# Shaping a minibinder for the SurA PpiC domain

The target is the PpiC domain of the chaperone SurA from Vibrio vulnificus.

Target sequence: VTEVNARHILLKPTVILSDEGAQRELNEFIRRIRAGEATFGELAQQYSQDPGSAAQDGELGYQTPDLYVPEFKHQVETLPVGTISEPFKTVHGWHIVEVLD

Starting binder: QEIILSEKDFWKVMRFINKNFKNIEKLSEEEIEEDFSDDMIRFMILELKDYEENGSAGPPPYTEKDIENIRIFIKILEKVLKRLSQ

Backbone model:
Amino acid sequence: VTEVNARHILLKPTVILSDEGAQRELNEFIRRIRAGEATFGELAQQYSQDPGSAAQDGELGYQTPDLYVPEFKHQVETLPVGTISEPFKTVHGWHIVEVLD
Amino acid sequence: QEIILSEKDFWKVMRFINKNFKNIEKLSEEEIEEDFSDDMIRFMILELKDYEENGSAGPPPYTEKDIENIRIFIKILEKVLKRLSQ
Repeated sequence: VTEVNARHILLKPTVILSDEGAQRELNEFIRRIRAGEATFGELAQQYSQDPGSAAQDGELGYQTPDLYVPEFKHQVETLPVGTISEPFKTVHGWHIVEVLD
Repeated sequence: QEIILSEKDFWKVMRFINKNFKNIEKLSEEEIEEDFSDDMIRFMILELKDYEENGSAGPPPYTEKDIENIRIFIKILEKVLKRLSQ
């Protein structure tokens, strides 16, 4: 059984954050991370709406991908280690994800 | 039952939930009472009840420990809210 160690940031569209707004914010997070202006973990702590991982730098721990909802599973199974995904939507909201190993 | 918070208050609530989600033993009733308005506390209760009902706010599904922590969090918030309403 193969397990994947990933981290993610979740933004849920609400009355104060639209679908477009969530995508824009996640793209800005990617830009800041790539530019060295912020770390993935700092942004997860500050902005992630997944309380199960936010305080742990967005880290989900080792999990079998079968536990994840379909698009999240697809991303963690296909992303190269160390690559941050483009924003993608699941039933939980909008994410970016990075496979750590 | 919809509670509308300012953007500032919304993020204050979300960061507080995030900070204490895995560390419920450190939660202080006095801190909640001093730092959060009635509406912010009600919002937190509603959000946590939604997490409990759905079994997670994100991937993966919550463990039984997570669910137990959510229930404790809700009880503490409800206790503080009751005191503030008296």

Every structure and outcome here is a prediction, and none comes from a binding measurement.

## The first helix and the loop near target H92

What happens with L5->I, E7->L and W11->F? The binder's loop residue L5 and first-helix E7 graze target I16, while nearby W11 rests against target Y47 and Q49.

Result: The design ranks lower and is set aside. I5 and L7 settle against target I16, but F11 loses target Q49, and binder R15 and A57 lose hydrogen bonds. Those losses may outweigh the added hydrophobic contact.

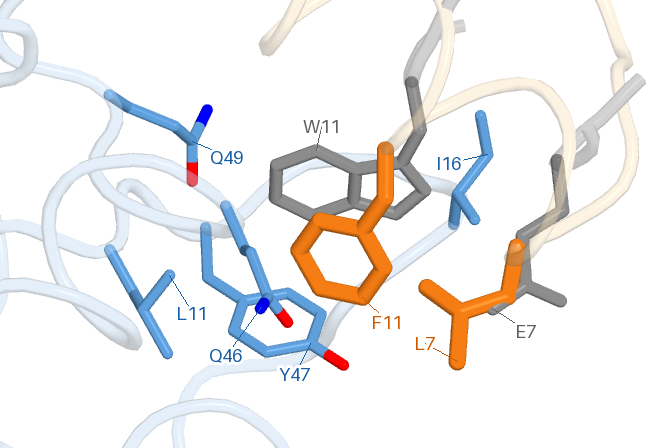
W11->F and E7->L near target I16, Y47 and Q49, with old side chains gray, new ones orange and target residues blue. Only one of the repeated predictions is pictured each time, with dashes for its possible hydrogen bonds; the text goes by what most predictions agree on, which may be fewer bonds.

How do F10->E, K22->N, A57->Y and G58->N fare together? First-helix F10 touches target I16, and loop residue K22 meets target G52. In a later loop, A57 touches target P51 and makes a backbone hydrogen bond to target K12, while G58 skims the surface.

Result: This combination ranks far lower. Y57 and N58 form backbone hydrogen bonds with target H92, but the K12 bond disappears and E10 makes little contact. A charge beside hydrophobic target I16 may contribute, though no mutation is isolated.

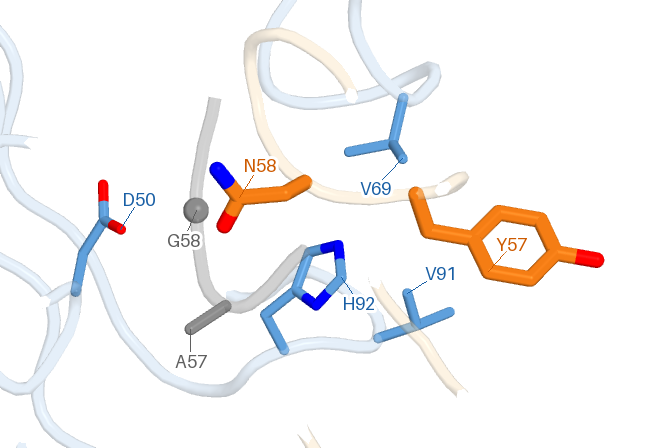
A57->Y and G58->N near target V69 and H92, with the old binder laid onto the new pose.

What about N18->L, S56->H and P59->H? First-helix N18 hydrogen-bonds to the backbone of target S48. In the loop, S56 brushes target H92, and P59 nestles among target H8, Y68, F72, H92 and H95.

Result: The design ranks far lower, with no reliably predicted placement. Leucine's side chain cannot hydrogen-bond and histidine may crowd the aromatic pocket, so either could be responsible.

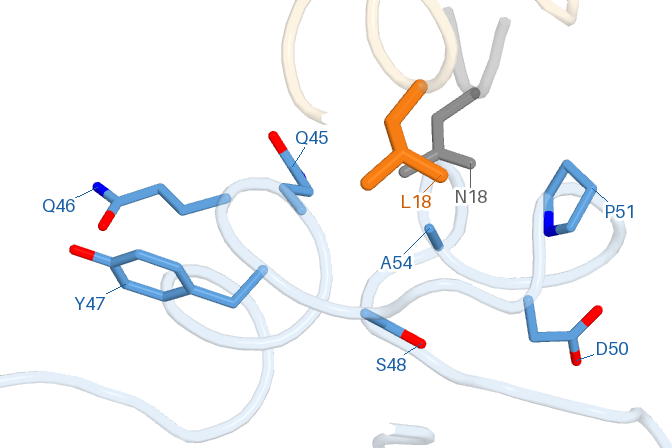
N18->L beside target S48, P51 and A54.

Does E7->L matter alone? The binder's glutamate makes only glancing contact with target I16.

Result: The rank is about the same, and the starting binder remains the working design. Leucine also just grazes I16, apparently burying little hydrophobic surface.

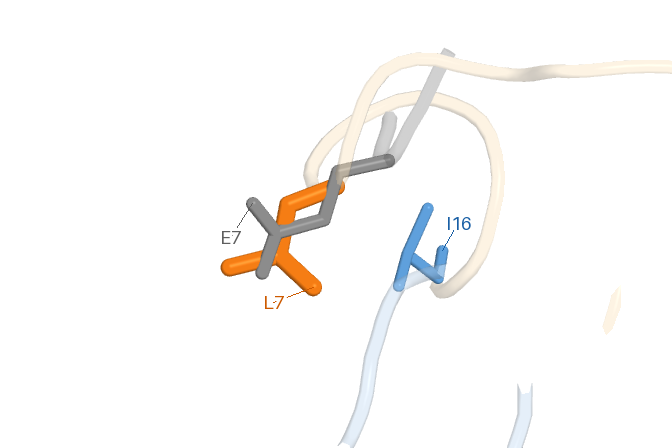
E7->L beside target I16.

What does F21->D do? This ring ends the binder's first helix and lies over target P51 and G52.

Result: The design ranks far lower, and its position on the target becomes uncertain. Proline and glycine offer a surface suited to a flat ring, which a short, charged aspartate probably cannot cover.

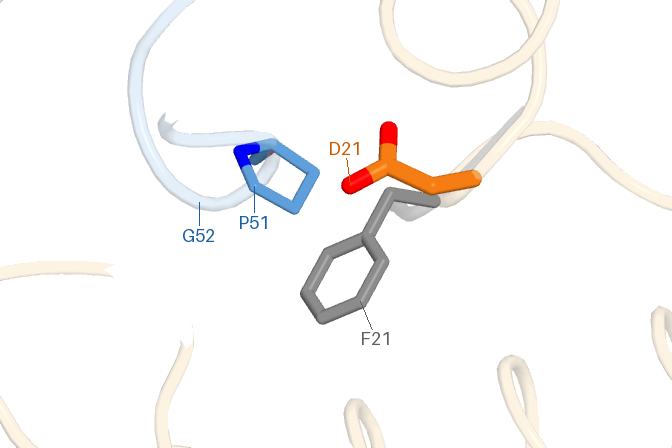
F21->D beside target P51 and G52.

## Around target Y47, K12 and L60

How does the binder respond to W11->F, R15->K, N20->Y and P60->I? On its first helix, W11 touches target Y47 and Q49, R15 bonds to the backbone of target Q46, and N20 has no lasting contact. Loop residue P60 meets target Q63 and Y68.

Result: It ranks slightly higher and becomes the working design. F11 contacts target L11 and Y47, K15 leans on target Q46, and I60 reaches target L60 and Q63, while Y20 stays clear. Hydrophobic contact with the two leucines may explain the gain.

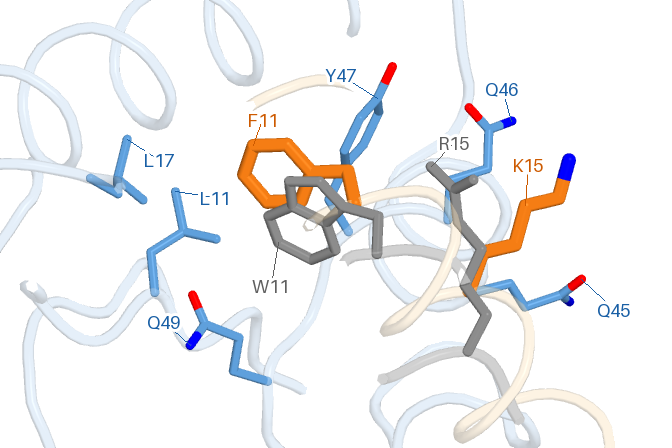
W11->F and R15->K near target L11, Q46 and Y47.

What follows from A57->F? This loop alanine holds target K12 through a backbone hydrogen bond.

Result: The design ranks lower. F57 lies against target L10 and K12, but its backbone bond is gone, and binder F11, I17 and P59 each lose contact. The larger side chain probably shifts the binder, at a cost that new salt bridges to K12 do not repay.

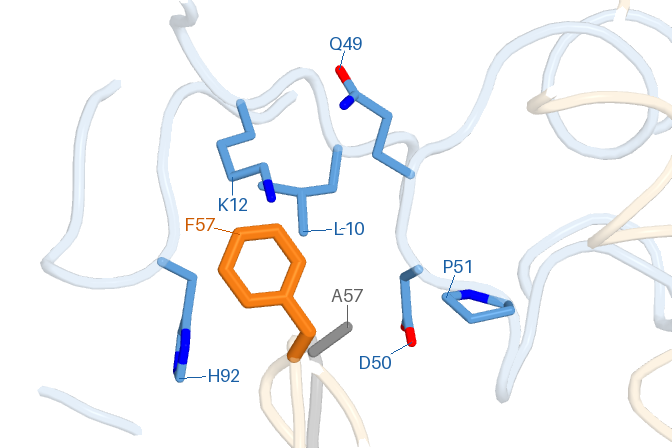
A57->F beside target L10 and K12.

Where do K15->L, Y51->W, G58->Q and I60->F lead? Binder K15 touches target Q46, and third-helix Y51 touches target P51. In the loop, G58 skims target L10, D50 and H92, while I60 meets target L60 and Q63.

Result: The design ranks far lower, and no dependable complex emerges. Extra bulk in and near the loop is a plausible cause, but the mutations cannot be separated.

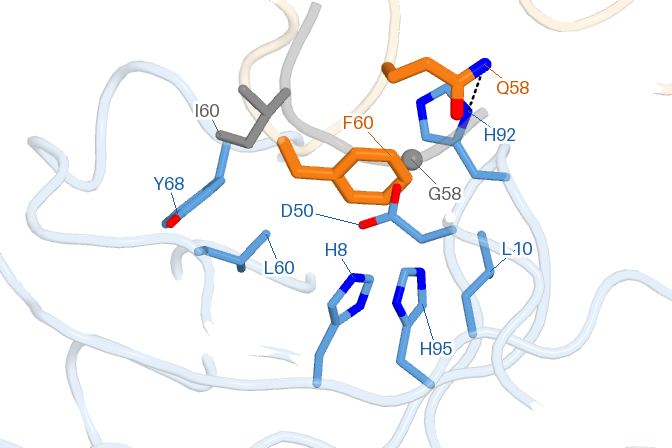
I60->F and G58->Q near target L10, L60, Y68 and H92.

## The binder's N-terminal end

What comes of F10->N? The first-helix phenylalanine rests on target I16 and Q49.

Result: The rank hardly moves, so F10 stays. N10 hydrogen-bonds to target Q49 while binder I4 takes up contact with target I16, which may offset losing the ring.

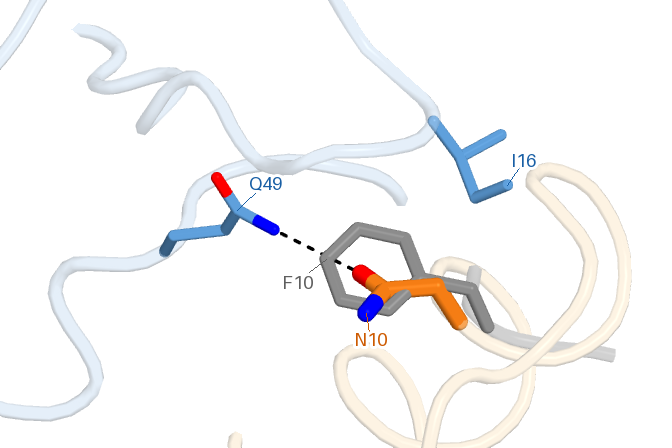
F10->N beside target I16 and Q49.

And F11->H, one residue along? Here the binder's ring sits against target L11 and Y47.

Result: This design ranks about level, and F11 is retained. Histidine loses target L11 but keeps Y47, suggesting that a more polar ring can also serve.

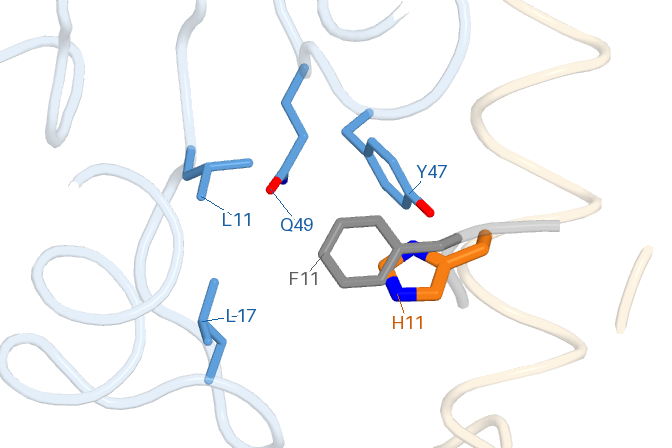
F11->H beside target L11 and Y47.

How does E7->L play out in the present working design? Binder E7 now lies close to target E25, another negative charge.

Result: The design ranks slightly higher, and the mutation is carried forward. Leucine removes the likely repulsion and contacts target L17. Neither feature appears in the earlier E7->L design, which may explain the difference.

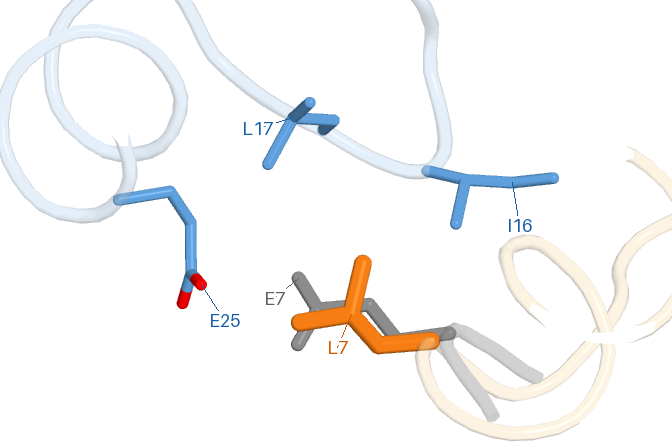
E7->L near target I16, L17 and E25.

Does I4->L make a difference? This residue in the binder's opening loop only brushes target V15.

Result: The rank is essentially unchanged, and I4 stays. Leucine skims target V15 and I16, probably too lightly for its shape to matter.

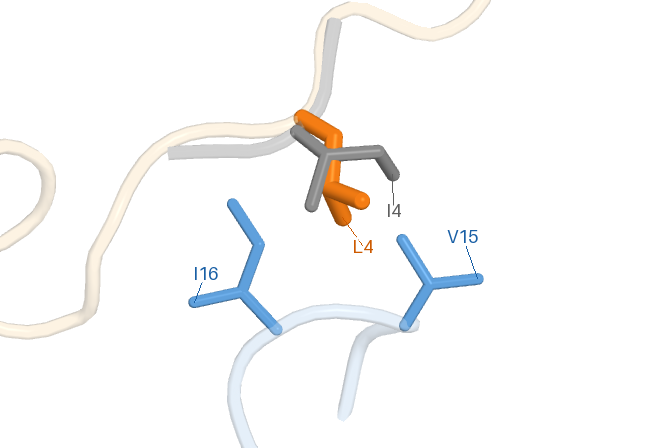
I4->L beside target V15 and I16.

## The aromatic pocket and the target I16 patch

What is the effect of K15->R, Y20->N, I60->G and D66->E? Binder K15 meets target Q46, and I60 meets target L60 and Q63. Neither Y20 nor fourth-helix D66 contacts the target consistently.

Result: The design ranks lower. R15 still touches target Q46, but G60 only grazes target L67 and Y68, and binder A57 loses its bond to target K12. Glycine may both strip away packing and loosen the loop.

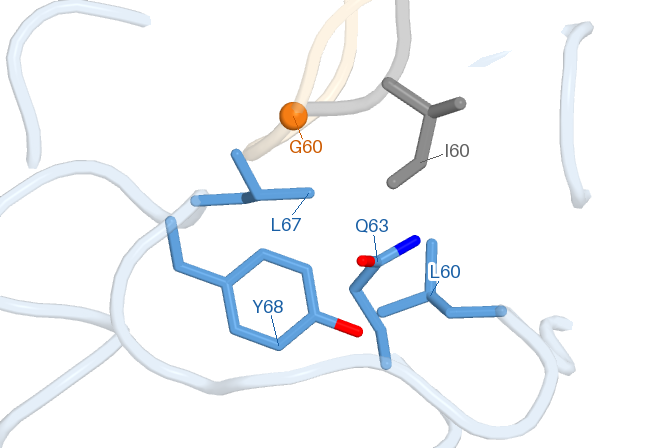
I60->G near target L60, Q63, L67 and Y68.

How does P59->I fare? The loop proline sits among target H8, L60, Y68 and H92.

Result: It ranks lower than the working design. Isoleucine trades target H8 and L60 for F72 and H95, and binder I60 also loses target L60. Proline's rigid ring probably helps position both binder residues.

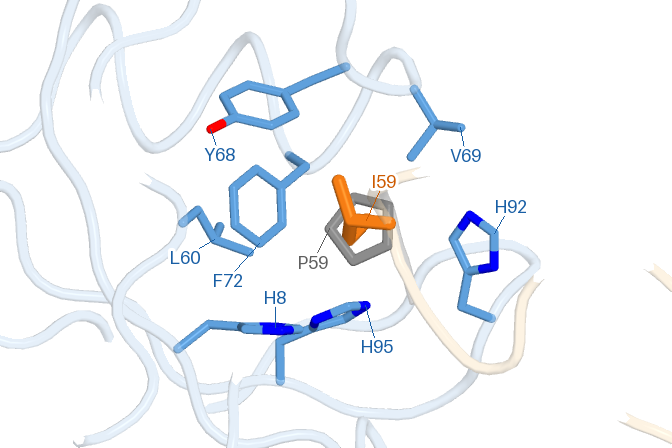
P59->I among target H8, L60, Y68, F72 and H92.

What do L5->I, F10->M and S85->N bring? Binder L5 grazes target I16, F10 touches target I16 and Q49, and fourth-helix S85 has no stable contact.

Result: This design ranks higher and becomes the working design. M10 keeps target I16, I5 still only grazes it, and N85 stays off the interface. The contacts do not explain the gain.

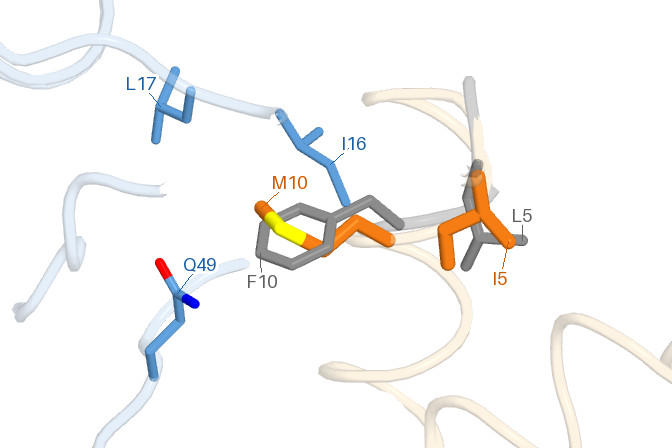
F10->M and L5->I near target I16, L17 and Q49.

What changes with D9->E, A57->S and I60->Q? First-helix D9 has no regular target partner, A57 bonds through its backbone to target K12, and I60 rests on target L60 and Q63.

Result: The design ranks lower and is not kept. S57 retains its bond and adds one to target D50, while Q60 bonds to the backbone of target L60. However, binder M10 and F43 lose target I16, and binder P59 loses target H92. The new polar groups may not repay that loss and the cost of shedding water.

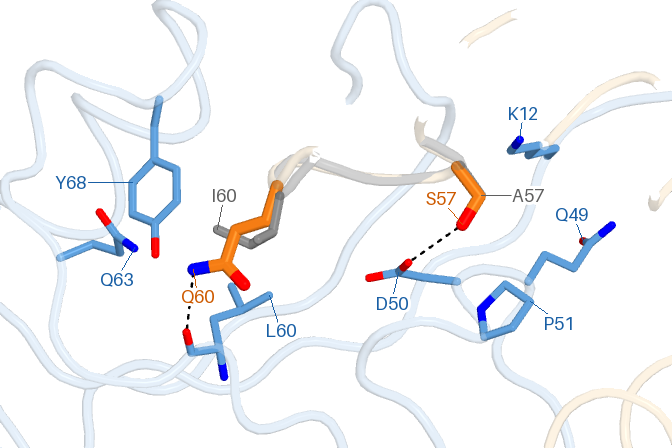
A57->S and I60->Q near target K12, D50 and L60.

## The whole interface

The best design carries L5->I, E7->L, F10->M, W11->F, R15->K, N20->Y, P60->I and S85->N. It ranks far higher than the start, with a confidently predicted interface.

Final binder: QEIIISLKDMFKVMKFINKYFKNIEKLSEEEIEEDFSDDMIRFMILELKDYEENGSAGPIPYTEKDIENIRIFIKILEKVLKRLNQ

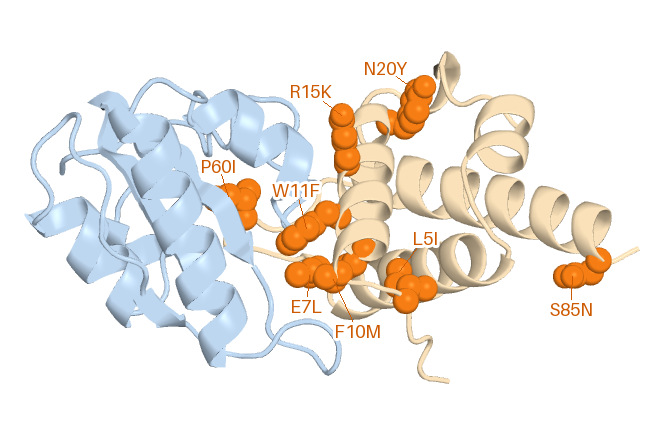
The final complex, with the target pale blue, the binder pale orange and mutated side chains as orange spheres.

The predictions favor a helix that presents hydrophobic side chains to the target: binder L7 and M10 at the target's I16 and L17 patch, a ring at position 11 against target Y47, and F21 over target P51 and G52. Binder I17 and Y51 also cover P51, while N18 hydrogen-bonds to the backbone of target Q45 and S48. Position 10 tolerates asparagine, and position 11 histidine.

In the binder's loop, they favor a small A57 bonded to target K12, P59 in the aromatic pocket, and hydrophobic I60 against target L60. They disfavor aspartate at 21, a bulky ring at 57, isoleucine at 59 and, more mildly, a negative charge near target E25. Replacing binder N18 or G58 also looks risky, though that evidence comes only from combined mutations.